# Mutating an antibody Fv against an Actinomycetes helix-turn-helix protein

Target, a helix-turn-helix domain-containing protein from Actinomycetes: MSAPGNGSGPSWRLYRIPEAMQLLSLSRTVIYEQIRAGRLRSVRQGRARLIPADAIADYVALLITESGHDDGRPA

Starting Fv: VH: QVQLQESGPGLVKPSQTLSLTCSFSGFSLSKFHLKIGWIRQPSGKGLEWLAYINYDDSTNYNPSLKSRLTISKDTSKNQVSLKITSVTAADTAVYFCARSISRPFDYWGQGTLVTVSS VL: DIQMTQSTSSLSASVGDRVTITCRASQRIDVFLAWYQQKPGKAVKLLIYYANYLLSGVPSRFSGSGSGTDYTLTISSLQQEDFATYFCQQLYSSSATFGQGTKLEIK

A model of the two together, with the target as the first chain:
């Protein structure tokens, strides 16, 4: 069992693919391509493929980094 | 270096169509996670989202304004345009275009003021 | 249709103060929320996304927290350049709804 961190987050919530499509604003095809490429983490629960909430957040952070924002850039 | 710049007419008369153009550089709208959106701000008021357009030309509109809005893009010119029909004084605002990564808007233009007045 | 409420429209503070700005959603949005800074005549800046992810280049004195419907932006030691208007935005649905803004003014 995970211990709570600083504040509550949605890191334990899992989303079905249609929900992840909405949350990321991406097509089903793109979602599966990003999963296959290891860029978007997923888990299997029975026959369902589910996307953890923290995987969504990390994926958008990756996209932001790739789109021209430098890590650690001084203010 | 990502940049966006709005251009518009400055002054529009009531009942006319307002046309706005967002010119951008430093990125391409061919990437599947990128969008351009339009947001406006009446003087002394908050931000109101209007529309966005995706890399694949699909669009989303603010439902309260949808009948008056058209967003389009011209990939060859790196431009996104917004039209608002049948304007009134309530459409007077600063109009911003902004890039979205998935959903957050990470880069914004400086805005262009449009005044609707006779 | 998700409404975002910033109950405080303006807030006065001094350089060095700890400042907290709040935002409430009309339904649960988990942590799918962003914070923006607006200064007159300047482009709006994204500060924080997904409630607590700090955008690269944003000073570490900015932090975000919250879950469900209630969210906060905190500035731990206010600087002269932080006087601005701050907006929250829900990232849960396609409607891109913003709060009405909180203006942070010099005391």
């Amino acid at each position: 069992m995970s211990a709570p961190g600083n504040g509550s987050g949605p890191s334990w919530r899992l989303y079905r693919i249609p929900e992840a499509m909405q949350l990321l604003s991406l097509s089903r095809t793109v979602i599966y391509e990003q999963i296959r490429a290891g860029r978007l983490r997923s888990v299997r629960q029975g026959r369902a493929r589910l996307i953890p909430a923290d995987a969504i957040a990390d994926y958008v952070a990756l996209l932001i980094t790739e789109s021209g924002h430098d890590d650690g850039r001084p203010a | 270096q990502v940049q966006l710049q709005e251009s518009g007419p400055g002054l529009v008369k009531p009942s006319q169509t307002l046309s706005l153009t967002c010119s951008f550089s430093g990125f391409s709208l061919s990437k599947f996670h990128l969008k351009i959106g339009w947001i406006r701000q009446p003087s002394g008021k908050g931000l109101e989202w209007l529309a966005y357009i995706n890399y694949d030309d699909s669009t989303n509109y603010n439902p309260s304004l949808k009948s008056r809005l058209t967003i389009s893009k011209d990939t060859s010119k790196n431009q996104v345009s917004l039209k608002i029909t049948s304007v009134t004084a309530a459409d007077t605002a600063v109009y911003f275009c902004a890039r979205s990564i998935s959903r957050p808007f990470d880069y914004w233009g400086q805005g262009t003021l449009v005044t609707v007045s006779s | 249709d998700i409404q975002m409420t910033q109950s405080t429209s303006s807030l006065s503070a001094s350089v060095g103060d700890r400042v907290t700005i709040t935002c409430r959603a009309s339904q649960r949005i988990d942590v799918f929320l962003a914070w923006y800074q607006q200064k007159p005549g300047k482009a709006v800046k994204l500060l924080i996304y997904y409630a607590n992810y700090l955008l690269s280049g944003v000073p570490s004195r900015f932090s975000g927290s919250g879950s469900g419907t209630d969210y906060t932006l905190t500035i731990s030691s206010l600087q002269q350049e932080d006087f601005a208007t701050y907006f929250c935005q829900q990232l849960y649905s396609s409607s891109a709804t913003f709060g009405q803004g909180t203006k942070l003014e010099i005391k």

The site is mostly helical. Target Leu23, Ile56, Val60, Leu63 and Ile64 offer a hydrophobic surface, with polar partners such as Arg13, Ser25, Asp58 and Ser67 nearby. Numbering runs sequentially along each chain. All structures and binding effects here are computed, and none is measured.

## Candidate 1: light Arg31, Tyr32 and Asp93

The light chain takes arginine in place of Val31, tyrosine in place of Phe32 and aspartate in place of Ser93. Phe32 rests against target Tyr15, Leu23 and Ile56, Ser93 grazes target Gln22, and Val31 has no stable contact.

The combination is predicted to diminish binding sharply. No reliable pose emerges. Added polarity may disturb the hydrophobic patch, but no single mutation can be blamed.

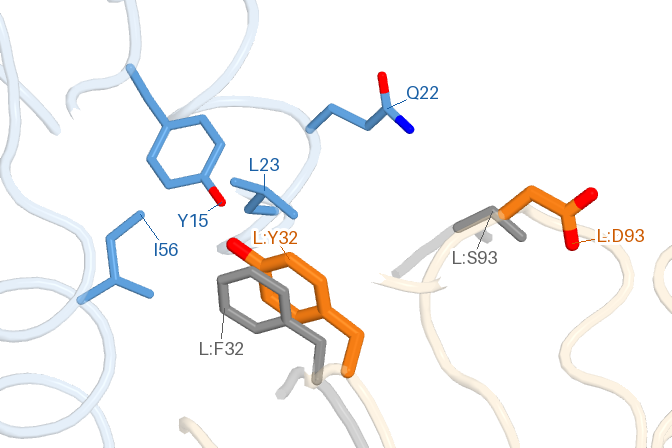
Light Tyr32 and Asp93 (orange) overlay the old side chains (gray) in the parent pose, near target Tyr15, Gln22, Leu23 and Ile56 (blue). These views use one predicted model apiece and draw its polar contacts as dashes; the text counts only contacts that most of the models share.

## Candidate 2: light Phe53

Phenylalanine goes in place of light Tyr53, which covers target Ala57 and Ala61 and hydrogen-bonds to target Asp58.

This is a far poorer predicted binder, and its placement is uncertain. Only a hydroxyl is removed, suggesting that the bond to Asp58 helps anchor the complex.

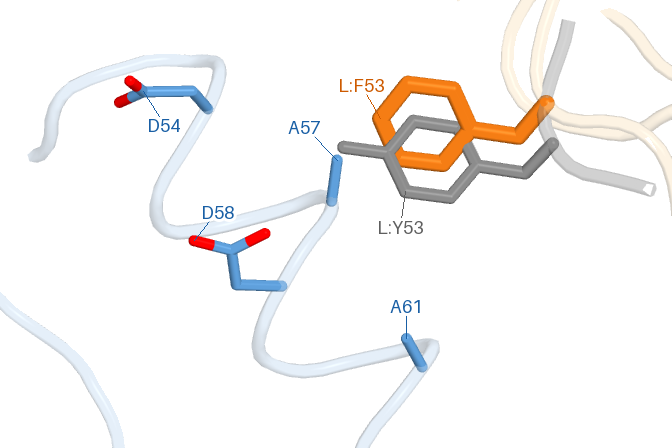
Phenylalanine in place of light Tyr53, with target Ala57, Asp58 and Ala61.

## Candidate 3: light Phe50

Here phenylalanine stands in place of light Tyr50, which lies against target Ala57 and Val60.

The mutation is predicted to be harmless but brings no gain, so the parent sequence stays. The new ring keeps both contacts and adds target Ile56. Ring packing apparently matters more here than the hydroxyl.

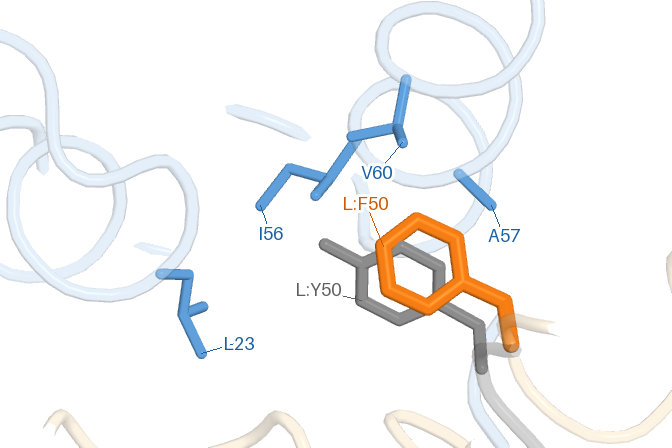
Phenylalanine in place of light Tyr50, with target Ile56, Ala57 and Val60.

## Candidate 4: heavy Tyr103, light Thr53 and Ile91

The mutations are tyrosine in place of heavy Arg103, threonine in place of light Tyr53 and isoleucine in place of light Leu91. Arg103 hydrogen-bonds to the target backbone at Gln22 and Leu23, Tyr53 engages target Ala57, Asp58 and Ala61, and Leu91 brushes target Leu23.

By the score, the candidate is far inferior. It has no dependable pose. Given candidate 2, losing Tyr53 could be enough, though the other mutations may contribute.

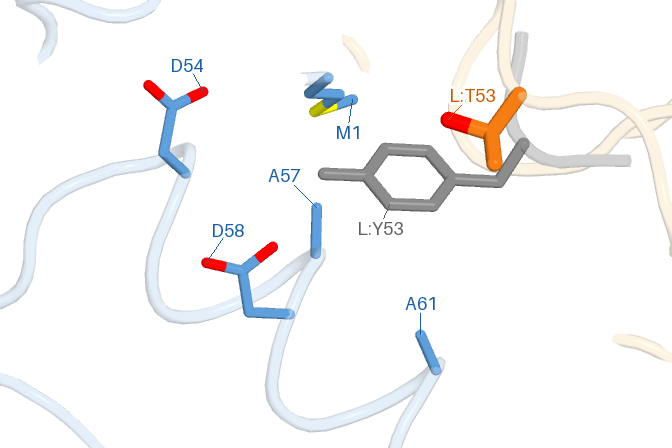
Threonine in place of light Tyr53, with target Ala57, Asp58 and Ala61.

## Candidate 5: light Asp92

Aspartate goes in place of light Tyr92, which leans on target Leu23.

The change is predicted to be very harmful, leaving the complex poorly defined. A likely reason is that a short, charged side chain is costly to shield from water beside leucine.

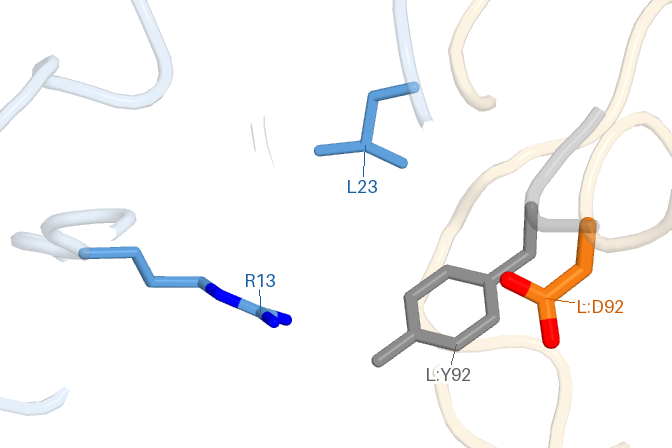
Aspartate in place of light Tyr92, with target Arg13 and Leu23.

## Candidate 6: heavy His99 and light Arg92

This candidate has histidine in place of heavy Arg99, which skims target Ser67 and His69, and arginine in place of light Tyr92, a partner of target Leu23.

The pair is predicted to diminish binding greatly, and no trustworthy arrangement results. Charge of either sign may suit light position 92 poorly, although His99 confounds that reading.

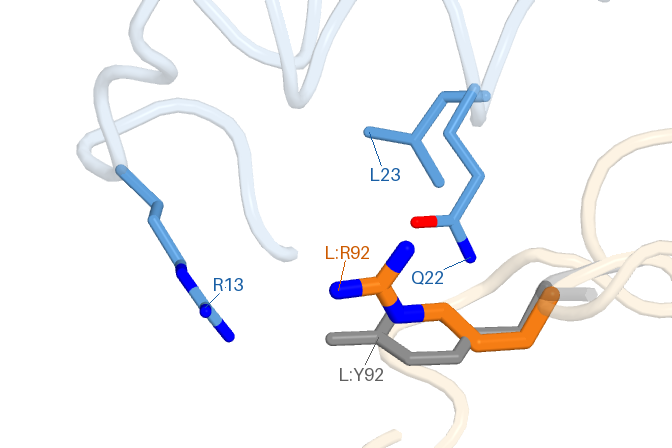
Arginine in place of light Tyr92, overlaid on the parent pose with target Arg13, Gln22 and Leu23.

## Candidate 7: heavy Pro34 and Leu101, light Thr30

Proline goes in place of heavy Leu34, leucine in place of heavy Ile101 and threonine in place of light Asp30. Leu34 grazes target Ser67, and Ile101 sits on target Leu63 and Ile64. Asp30 forms a salt bridge with target Arg13 and a hydrogen bond with target Tyr15.

The result is a much poorer predicted binder with no convincing pose. A proline-distorted loop, altered packing and lost charge are all plausible causes.

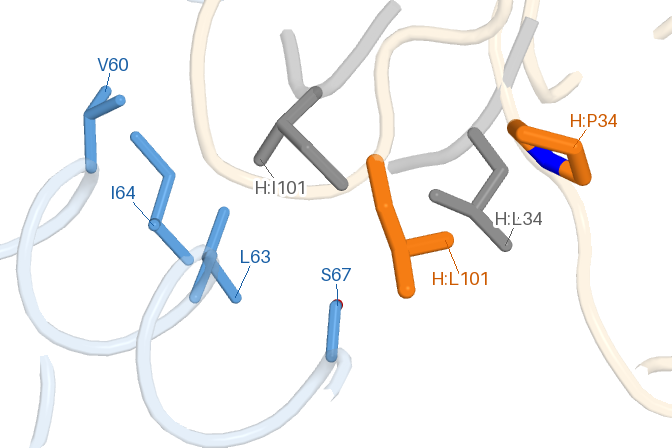
Heavy Pro34 and Leu101, overlaid on the parent pose with target Leu63, Ile64 and Ser67.

## Candidate 8: heavy Tyr32 and Arg33

The heavy chain takes tyrosine in place of Phe32 and arginine in place of His33. Phe32 nestles among target Leu26, Val30 and Gln34, while His33 contacts target Leu63 and hydrogen-bonds to target Ser67.

Together they are predicted to be strongly harmful. The Fv cannot be placed reliably. Either the hydroxyl or the charge may fit badly among these largely nonpolar neighbors.

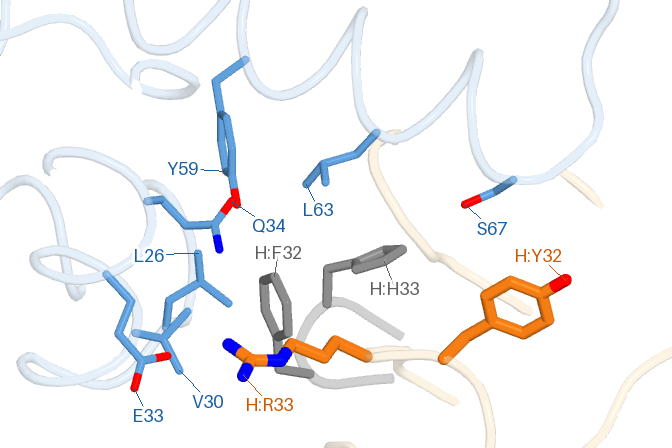
Heavy Tyr32 and Arg33, with target Leu26, Val30, Gln34, Leu63 and Ser67.

## Candidate 9: heavy Phe35

Phenylalanine goes in place of heavy Lys35, which hydrogen-bonds to target Ser25.

The mutation is predicted to boost binding and enters the parent sequence. Phe35 makes no persistent target contact in this model, but heavy Arg103 gains packing against target Leu23. The benefit may be indirect, through loop support or removal of a partly buried charge.

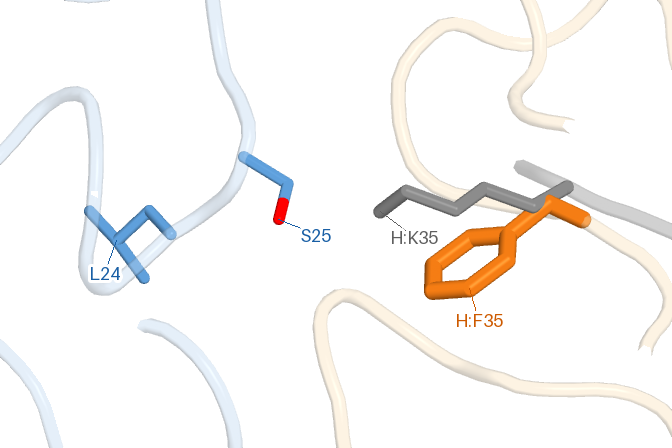
Phenylalanine in place of heavy Lys35, with target Leu24 and Ser25.

## Candidate 10: light Ser52

Serine stands in place of light Asn52, which has no lasting target contact.

The candidate is inferior by the score and is dropped. Serine also stays clear of the target, while heavy Pro104 loses contact with target Val60. Local contacts do not explain the result.

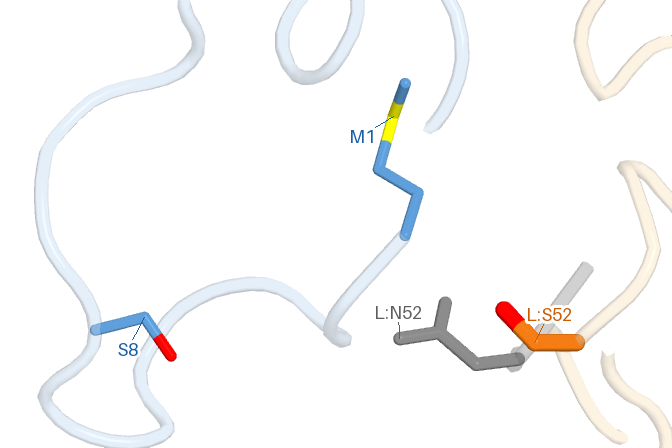
Serine in place of light Asn52, with target Met1 and Ser8.

## Candidate 11: heavy Met102

Methionine goes in place of heavy Ser102, which touches target Leu24 and hydrogen-bonds to its backbone.

This is a poorer predicted binder. Methionine reaches target Leu24, Leu26, Val60 and Leu63 but gives up the hydrogen bond. Heavy Pro104 leaves target Val60, and heavy Asp106 and Tyr107 leave target His69, so the extra bulk probably displaces CDR-H3.

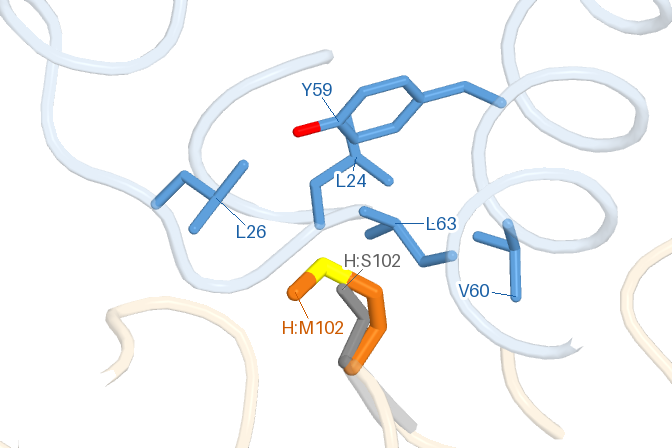
Methionine in place of heavy Ser102, with target Leu24, Leu26, Val60 and Leu63.

## Candidate 12: heavy Tyr33 and Val104, light Thr51

The mutations are tyrosine in place of heavy His33, valine in place of heavy Pro104 and threonine in place of light Ala51. His33 engages target Leu63 and Ser67, Pro104 meets target Val60, and Ala51 has no stable contact.

The set is predicted to be helpful and is carried forward. Tyr33 keeps Leu63 without the Ser67 hydrogen bond, Val104 grazes target Ile64, and Thr51 remains unengaged. Heavy Ser102 picks up target Val60, while contacts with target His69 fall away. These shifts do not clearly explain the gain or identify its source.

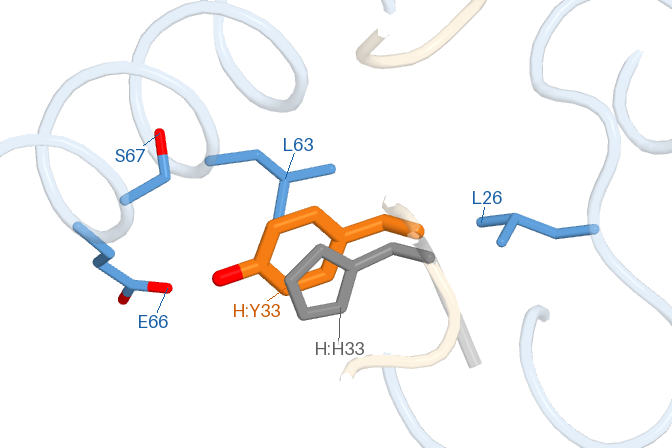
Tyrosine in place of heavy His33, with target Leu26, Leu63, Glu66 and Ser67.

## Candidate 13: light Met92

Methionine goes in place of light Tyr92, which now hydrogen-bonds to target Arg13 besides covering target Leu23.

Predicted binding is essentially unchanged, and the parent sequence stays. Methionine only brushes target Tyr15 and Leu23. With candidates 5 and 6, this suggests that an uncharged, sizable side chain matters more than tyrosine's particular contacts.

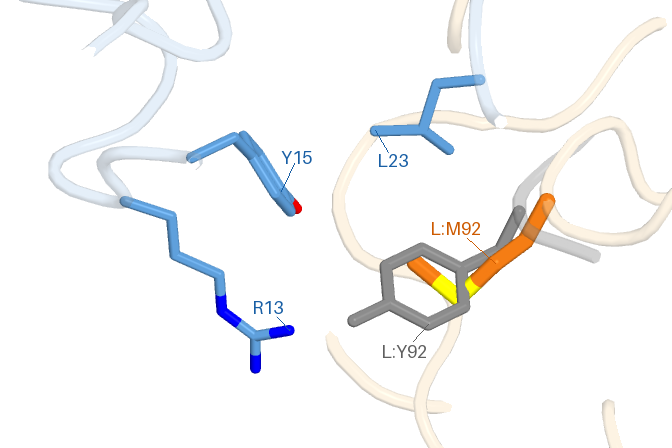
Methionine in place of light Tyr92, with target Arg13, Tyr15 and Leu23.

## Candidate 14: heavy Gln99 and Tyr103

The heavy chain takes glutamine in place of Arg99, which skims target Ser67, and tyrosine in place of Arg103, which bonds to the target Gln22 backbone and rests on target Leu23.

The pair is about level by the score and is not kept. Gln99 hydrogen-bonds to Ser67, and Tyr103 preserves arginine's contacts while adding target Ser25. Neither positive charge appears essential.

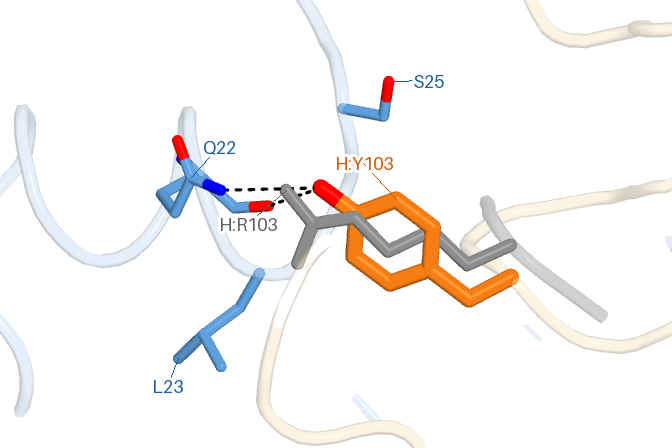
Tyrosine in place of heavy Arg103, with target Gln22, Leu23 and Ser25.

## Candidate 15: light Ile55 and Tyr93

Isoleucine goes in place of light Leu55, now only grazing target Ile64, and tyrosine in place of light Ser93, now without a stable contact.

These mutations are predicted to diminish binding. Ile55 brushes Ile64, and Tyr93 brushes target Gln22. Heavy Arg103 and light Tyr49 gain hydrogen bonds, but light Tyr53 loses its bond to target Asp58, light Phe32 leaves target Ile56, and heavy Ser102 leaves target Val60. The losses seem to outweigh the gains.

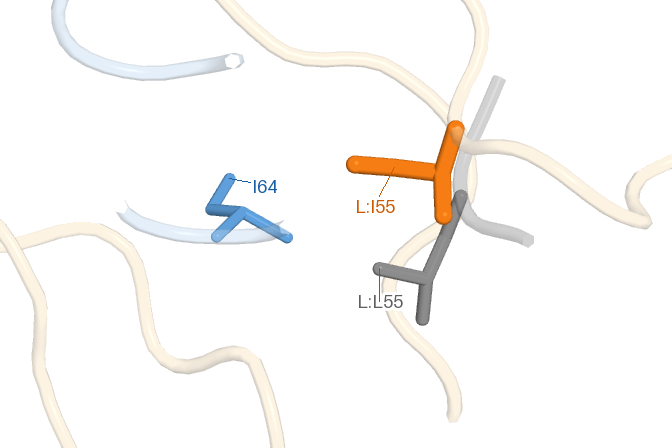
Isoleucine in place of light Leu55, with target Ile64.

## Candidate 16: heavy Lys103, light Asn30 and Leu32

This candidate has lysine in place of heavy Arg103, asparagine in place of light Asp30 and leucine in place of light Phe32. Arg103 contacts target Gln22 and Leu23, Asp30 hydrogen-bonds to target Tyr15, and Phe32 spans target Tyr15, Leu23 and Ile56.

It is far inferior by the score. Lys103 keeps only the Gln22 backbone bond, Asn30 switches to target Arg13, and Leu32 reaches only Leu23. Light Tyr53 also loses target Asp58 and Ala61. Thinner packing and the lost Asp58 bond are likely contributors.

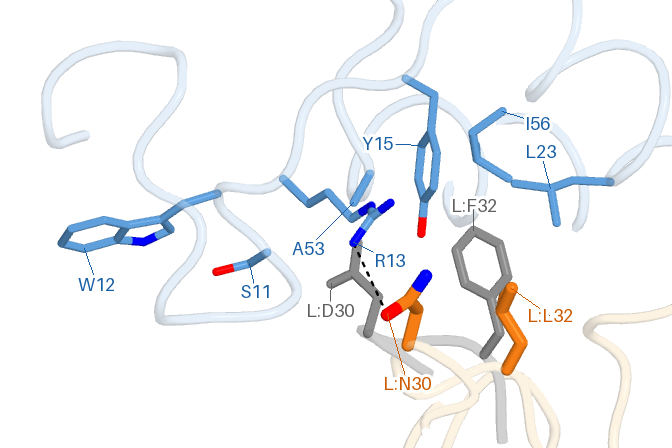
Light Asn30 and Leu32, with target Arg13, Tyr15, Leu23 and Ile56.

## Candidate 17: heavy His103 and light Ile31

Histidine goes in place of heavy Arg103, the partner of target Gln22 and Leu23, and isoleucine in place of light Val31, which just reaches target Ala53.

This better predicted binder becomes the parent sequence. His103 keeps Leu23 and trades the Gln22 hydrogen bond for one to target Ser25. The larger Ile31 settles against Ala53, and light Asp30 gains a bond to target Ser11. Either mutation could supply the improvement.

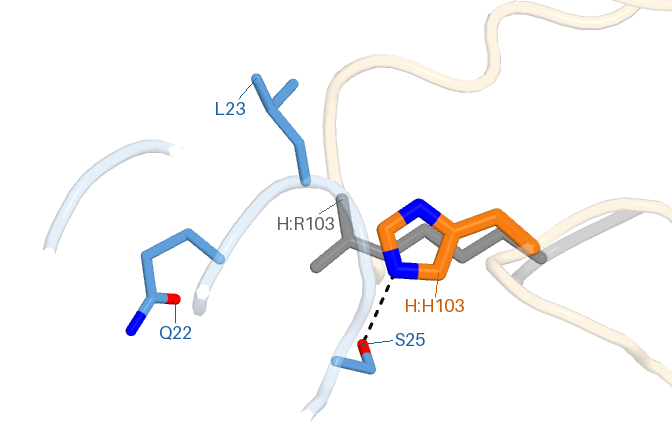
Histidine in place of heavy Arg103, with target Gln22, Leu23 and Ser25.

## The resulting design

Candidate 17 is the best overall and a far better predicted binder than the start. It carries heavy Tyr33, Phe35, His103 and Val104 with light Ile31 and Thr51. In its confidently modelled interface, heavy Phe35 touches target Ser25, and heavy Asp106 and Tyr107 again engage target His69.

Final Fv: VH: QVQLQESGPGLVKPSQTLSLTCSFSGFSLSKFYLFIGWIRQPSGKGLEWLAYINYDDSTNYNPSLKSRLTISKDTSKNQVSLKITSVTAADTAVYFCARSISHVFDYWGQGTLVTVSS VL: DIQMTQSTSSLSASVGDRVTITCRASQRIDIFLAWYQQKPGKAVKLLIYYTNYLLSGVPSRFSGSGSGTDYTLTISSLQQEDFATYFCQQLYSSSATFGQGTKLEIK

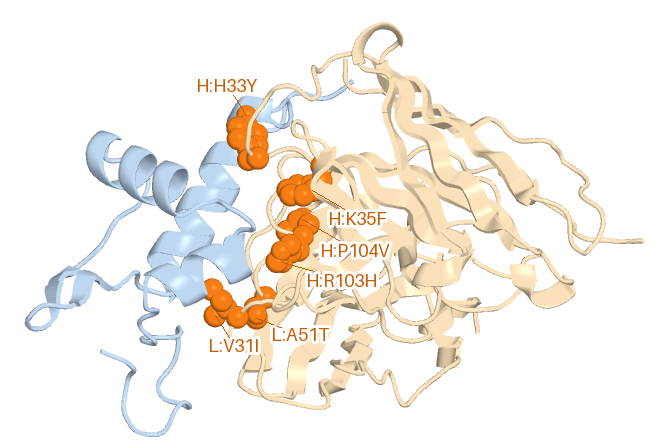
The final complex, with the target pale blue, the Fv pale orange and mutated side chains as orange spheres.

## What the predictions favor

The predictions favor aromatic and aliphatic cover over the target's hydrophobic surface. On the light chain, the clearest preference is Tyr53, whose hydroxyl appears to hold target Asp58. Position 50 accepts tyrosine or phenylalanine, and position 92 tyrosine or methionine. Grouped mutations lend weaker support to light Asp30, Ile31 and Phe32.

On the heavy chain, phenylalanine is preferred to lysine at 35, and small, hydrogen-bonding serine to methionine at 102. Less certainly, the models favor Phe32 by target Leu26, Tyr33 and Ile101 on target Leu63, and a residue at 103 that both covers target Leu23 and forms a hydrogen bond, as histidine does.

The predictions argue against charge at light 92, bulk at heavy 102 and serine at light 52, and against changes that gain peripheral contacts while pulling light Tyr53 away from target Asp58.